Researcher: The target is a NUDIX domain-containing protein from Chloroflexota: MNKHHHHKPSGLKTNKIGNETCVICGQVMYLDPKLVVAAIISDDNGIILVKRAIEPGVGKWSFPSGYVNRGETLESAMSREVMEECGIKVSVGWVSGLYSTEGNPIVLAVFNVDWLSGKLKVNDSETTDVRVFPINQLPDLAFEHDKNIIQDWVNNLEMRNVSR

The starting minibinder is: MTLDEIRRALGLEGATDDEAEALRESVRNNAERVGLSPEPAARLLRITMRRKGIKSALELVRYLARVSRTNPEAFGGAELEAIDRALRRAR

A model of the two together, with the target as the first chain:
């Protein structure tokens, strides 16, 4: 029975593994990981990247991405974030990969996404530019995990291209 | 990768040495940028060839030159020099 869980999080302390413990009742409060979705949106001209306006990685390019809201499907979150950051309507396809790093609360789910309609435009304050980059000439990417995403995507493309 | 390995990876065995060198530099630059080995980076370039319908080394070098004008931050100096040299030699 967890009647004390009506009190504010400020009454918590962090244990050795990052979980919080209620200072009133002593119960362990498990911190949820933060689920982020990101899109690889490709066509014959390349992939869509967005230029970051905020830290981390200000001025560098990364995949369109954002947090998943509670109760939202991953696909809906992905479509919403792409519209917010890139101004385009998309169809969310297959999962390219899942990524996590020790000590980082983020779990990242990467989708292959198809461009259905619309013109690229910056729609939010967290992005300064949106552009298509040829897959053979990508710019410097904002995050180290972006390299892993590219490696996995290349492998997935080869599997998909064999079936054509 | 050697020039012959680049030719084979791209299916462009007829590429001149200058063309193959430009393509090798392009593969090397992209591989370094995104943390790939040269072979997967060459496969990305081959996928681009297929998607754009590019059939010759000269067409591919011309394509890279066009991209360098719109996305210059994705190109290195040695790569641009090699592209330029290949285009001058091809007329």
């Amino acid at each position: 029975m967890n009647k004390h869980h009506h009190h504010k999080p400020s009454g918590l302390k962090t244990n050795k593994i990052g979980n919080e413990t209620c200072v009133i009742c002593g119960q362990v409060m498990y911190l949820d990981p933060k689920l982020v979705v990101a899109a690889i949106i490709s066509d014959d001209n390349g992939i869509i990247l967005v230029k970051r306006a905020i830290e981390p990685g200000v001025g560098k390019w990364s995949f369109p991405s954002g947090y998943v809201n509670r109760g939202e499907t991953l696909e809906s979150a992905m479509s919403r974030e792409v519209m917010e950051e890139c101004g385009i309507k998309v169809s969310v396809g297959w999962v390219s990969g899942l990524y996590s790093t020790e000590g980082n609360p983020i779990v990242l789910a990467v989708f292959n996404v198809d461009w259905l309609s619309g013109k690229l435009k910056v729609n939010d304050s967290e992005t300064t530019d949106v552009r298509v980059f040829p897959i053979n000439q990508l710019p410097d990417l904002a995050f180290e995990h972006d390299k892993n995403i590219i490696q996995d995507w290349v492998n997935n493309l080869e599997m998909r291209n064999v079936s054509r | 990768m050697t020039l012959d390995e680049i030719r084979r990876a791209l299916g462009l065995e007829g590429a001149t040495d200058d063309e193959a060198e430009a393509l090798r530099e392009s593969v090397r630059n992209n591989a370094e940028r995104v943390g790939l080995s040269p072979e997967p980076a060459a496969r990305l370039l081959r996928i681009t060839m297929r998607r754009k319908g590019i059939k010759s080394a000269l067409e591919l070098v011309r394509y890279l030159a066009r991209v360098s004008r719109t996305n210059p931050e994705a190109f290195g100096g040695a790569e641009l020099e090699a592209i330029d040299r290949a285009l001058r030699r091809a007329r």

Modeller: Nothing here is measured; the structures and all effects on binding are computed predictions.

Researcher: What does S26A do in the binder's second helix?

Modeller: Predicted affinity increases, and the change is kept. Serine hydrogen-bonds to target Q137, whereas alanine only grazes it and N136. However, binder N71 gains a hydrogen bond to the backbone of target V132, and the backbone of binder A74 gains one to target Q137. Removing the hydroxyl may free that glutamine for another partner.

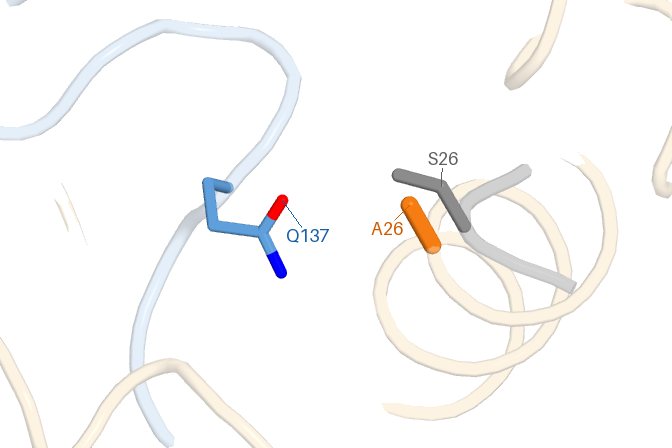
S26A beside target Q137, with the old side chain gray, the new one orange and target residues blue. The close-ups each come from a single predicted structure, whose polar contacts are dashed; the text counts only contacts that most of the models share.

Researcher: And A74V, in a binder loop?

Modeller: It ranks worse than the best design so far. Valine touches target Q137 and P139, but the backbone hydrogen bond to Q137 disappears, and binder N71 loses target V132 and F133. The branched side chain probably displaces the loop.

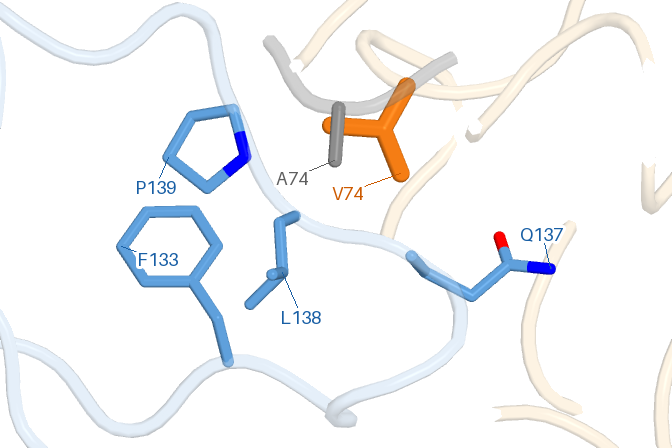
A74V with target F133, Q137, L138 and P139.

Researcher: What about L64Q in helix 4?

Modeller: The change is computed to be unfavorable, so leucine stays. It only skims target N136 and Q137, while glutamine hydrogen-bonds to both. Those bonds may not repay the cost of stripping water from the amide.

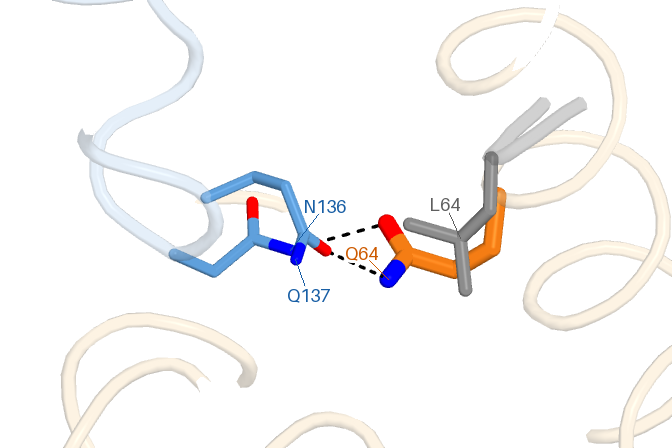
L64Q with target N136 and Q137.

Researcher: How does P40I fare in helix 3?

Modeller: Predicted binding is improved, and P40I joins S26A. Proline makes no lasting target contact; isoleucine rests against target Q151. Elsewhere, binder N29 bonds to target Q137, binder V34 reaches target K147, and binder R33 trades its salt bridge with target D140 for a bond to the L138 backbone. Binder N71 loosens its hold. The added nonpolar surface may help, as may removing a helical proline.

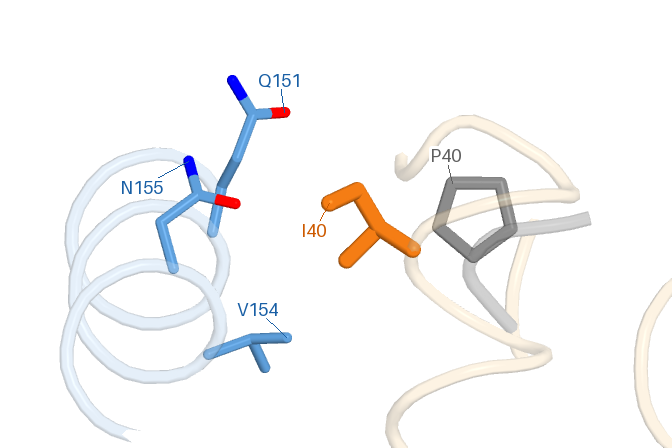
P40I with target Q151, V154 and N155.

Researcher: What happens with L36P, in the loop before that helix?

Modeller: Predicted affinity decreases sharply. Leucine lies against target K147 and I150, while proline holds no target contact, and binder V34 also loses target K147. Proline probably removes useful hydrophobic cover and constrains the loop.

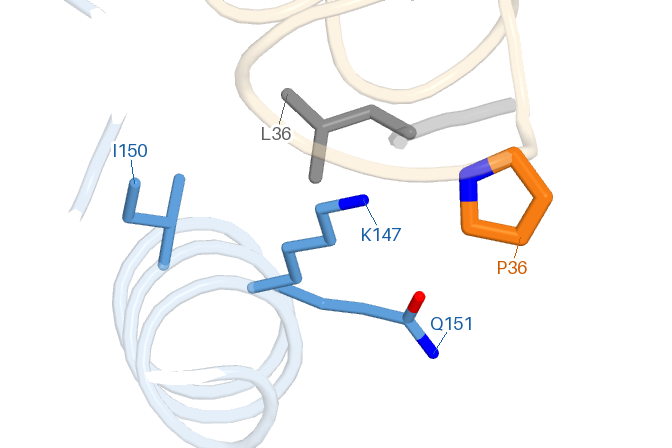
L36P with target K147, I150 and Q151.

Researcher: And N29H in helix 2?

Modeller: Predicted binding is essentially unchanged, so asparagine stays. Histidine merely brushes target Q137 instead of hydrogen-bonding to it, and binder R33 loses its bond to the backbone of target L138. Neither bond seems essential.

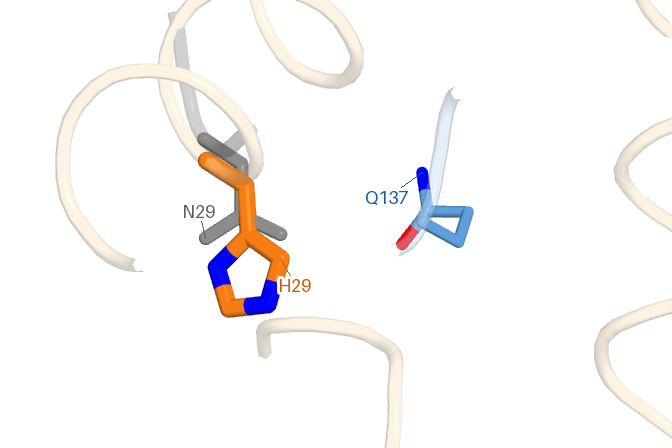
N29H with target Q137.

Researcher: What does R43N do in helix 3?

Modeller: This mutant ranks far worse. Arginine touches target V154, hydrogen-bonds to N155 and forms a salt bridge with E158. Asparagine retains only V154, apparently lacking the reach and charge for the polar partners.

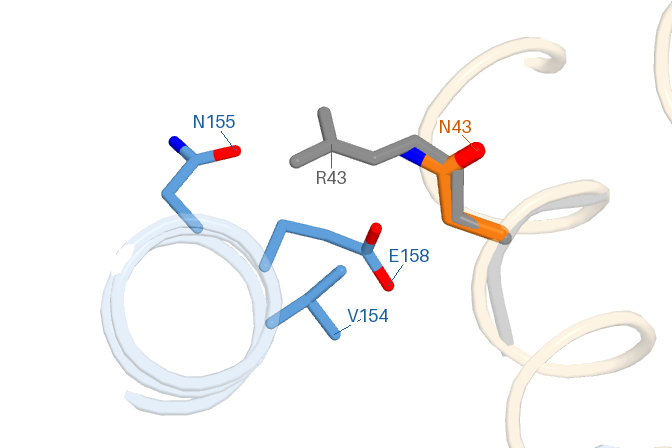
R43N with target V154, N155 and E158.

Researcher: And K52E, further along that helix?

Modeller: It is computed to be strongly unfavorable. Lysine lies beside target D44 and hydrogen-bonds to N45; glutamate loses that bond and scarcely meets D44. Repulsion between the acidic groups is a likely cause. Binder E73 also loses its salt bridge to target R131.

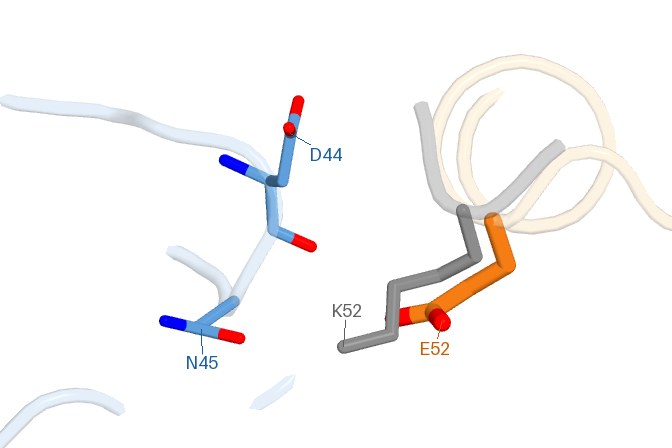
K52E with target D44 and N45.

Researcher: How about E79M in helix 5?

Modeller: It ranks about level with the best design so far and is not adopted. A hydrogen bond to target Q137 gives way to methionine packing against the same residue, which seems to serve equally well.

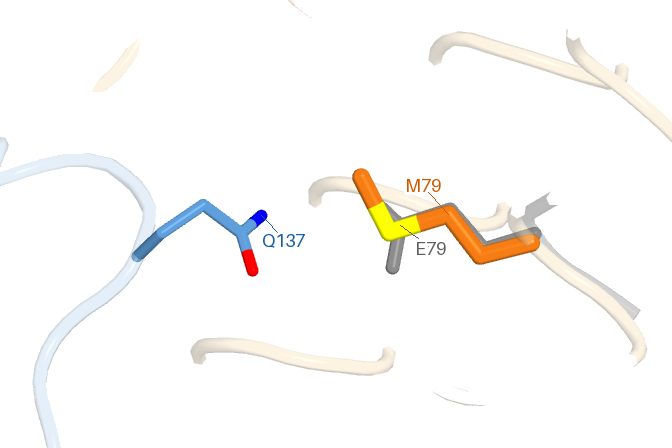
E79M with target Q137.

Researcher: What follows from L44A in helix 3?

Modeller: Predicted binding is reduced. Leucine spans target I135, I150 and V154, while alanine reaches only I135, probably leaving this hydrophobic patch underfilled. The salt bridge from binder R43 to target E158 goes too.

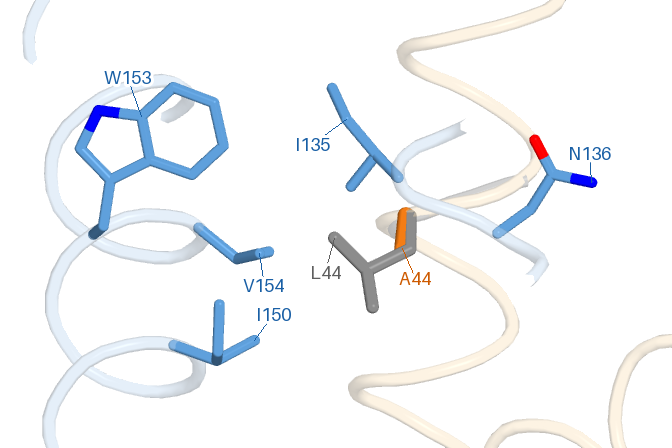
L44A with target I135, I150 and V154.

Researcher: Back at position 40, what does I40H do?

Modeller: Predicted affinity decreases greatly, so isoleucine remains. Histidine keeps the contact with target Q151, adds V154 and hydrogen-bonds to N155. These contacts don't explain the drop, though partly burying a polar ring could be costly.

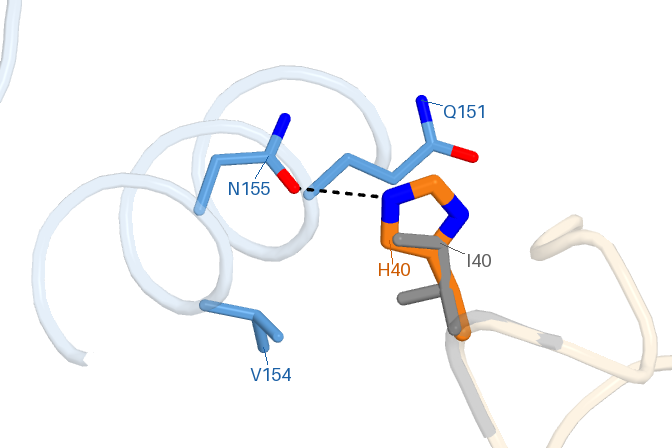
I40H with target Q151, V154 and N155.

Researcher: And R51M, also in helix 3?

Modeller: That mutant ranks worse. Arginine hydrogen-bonds to target S42 and the D43 backbone, and lies against D44. Methionine touches target I135 instead, which apparently cannot replace a positively charged donor beside this acidic stretch.

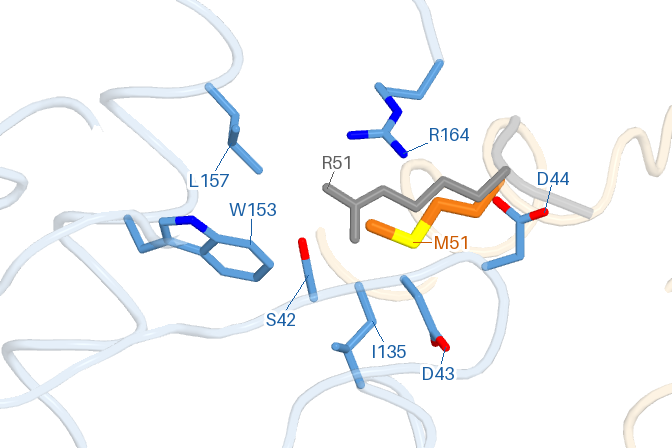
R51M with target S42, D43, D44 and I135.

Researcher: What about Y63A in helix 4?

Modeller: Predicted binding is greatly reduced. Tyrosine has only glancing contact with target P134 and N136, and alanine has none that persists, so direct contacts explain little. Binder N30 loses its bond to the backbone of target I135, among other losses, suggesting that the ring supports the binder's shape.

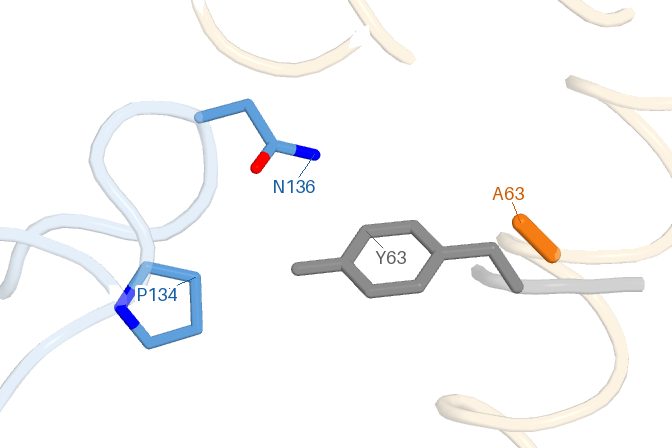
Y63A with target P134 and N136.

Researcher: How does N71Y fare, in the loop after helix 4?

Modeller: It is computed to be favorable and is carried forward. Asparagine hardly engages target F133, P134 and Q137. Tyrosine lies along target R131, V132, F133 and P134 and hydrogen-bonds to the V132 backbone, while the backbone of binder T70 gains a bond to target R131. The broad ring plausibly anchors the loop against this strand.

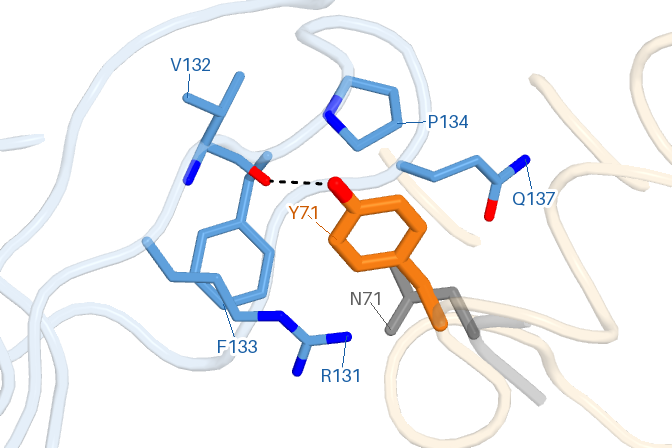
N71Y with target R131, V132, F133 and P134.

Researcher: And E73Y in the same loop?

Modeller: Predicted affinity decreases. Glutamate forms a salt bridge with target R131, whereas tyrosine only grazes R131 and F133. Binder T70 and Y71 also lose target R131, so the negative charge may hold that arginine in place for its neighbors.

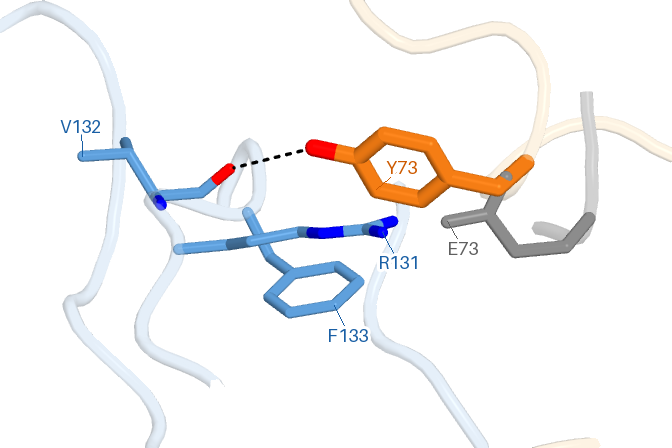
E73Y with target R131, V132 and F133.

Researcher: What does A74R do?

Modeller: It ranks worse than the best design so far. Alanine sits against target Q137; arginine adds target F133 and P139 but brings its positive charge near R131. Repulsion may contribute, although valine's result suggests that bulk itself is unwelcome here.

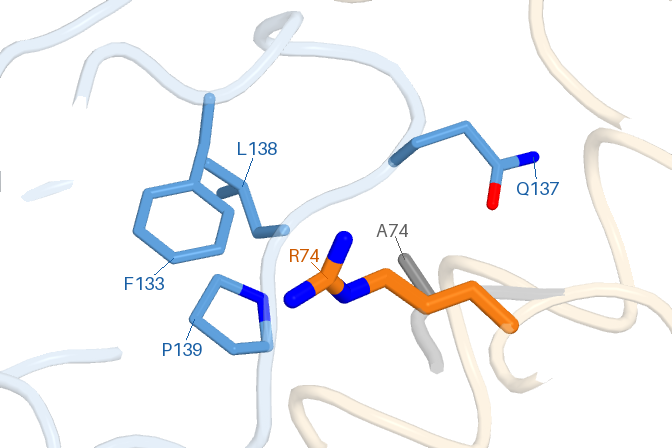
A74R with target F133, Q137, L138 and P139.

Researcher: Which design comes out best overall?

Modeller: The one combining S26A, P40I and N71Y, which ranks far better than the start and has a confidently predicted interface: MTLDEIRRALGLEGATDDEAEALREAVRNNAERVGLSPEIAARLLRITMRRKGIKSALELVRYLARVSRTYPEAFGGAELEAIDRALRRAR

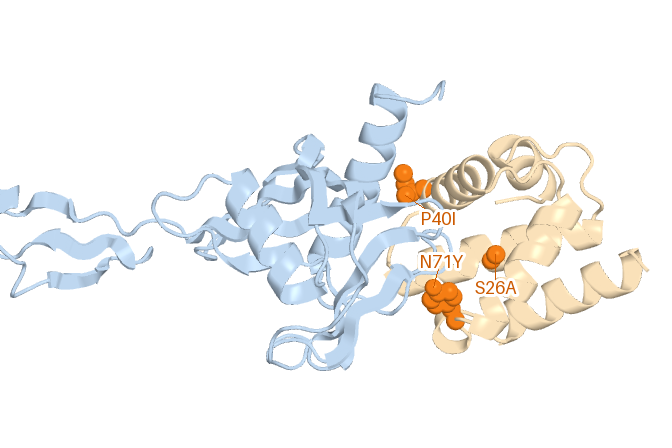
The final complex, with the target pale blue, the binder pale orange and the side chains of S26A, P40I and N71Y as orange spheres.

Researcher: What does this target want from a binder?

Modeller: The predictions favor a nonpolar center, with binder L36, I40 and L44 supplying sizable aliphatic side chains around target I135, I150, Q151 and V154. They favor complementary charges around it: binder R43 for target E158, binder R51 and K52 for the acidic stretch around target D44, and binder E73 for target R131.

Along target residues 131 to 137, they prefer tyrosine at binder position 71 and small alanines at 26 and 74, with Y63 and L64 retained despite their faint contact. Binder N30 and T48 hydrogen-bond to the target loop around N136, though no mutant tests them directly. Binder positions 29 and 79 tolerate the replacements tried.

The predictions argue against proline at binder position 36, shortening 43, 44 or 63, removing or reversing those charges, and enlarging 74. They also disfavor histidine at 40 and glutamine at 64, even though each adds hydrogen bonding to the target.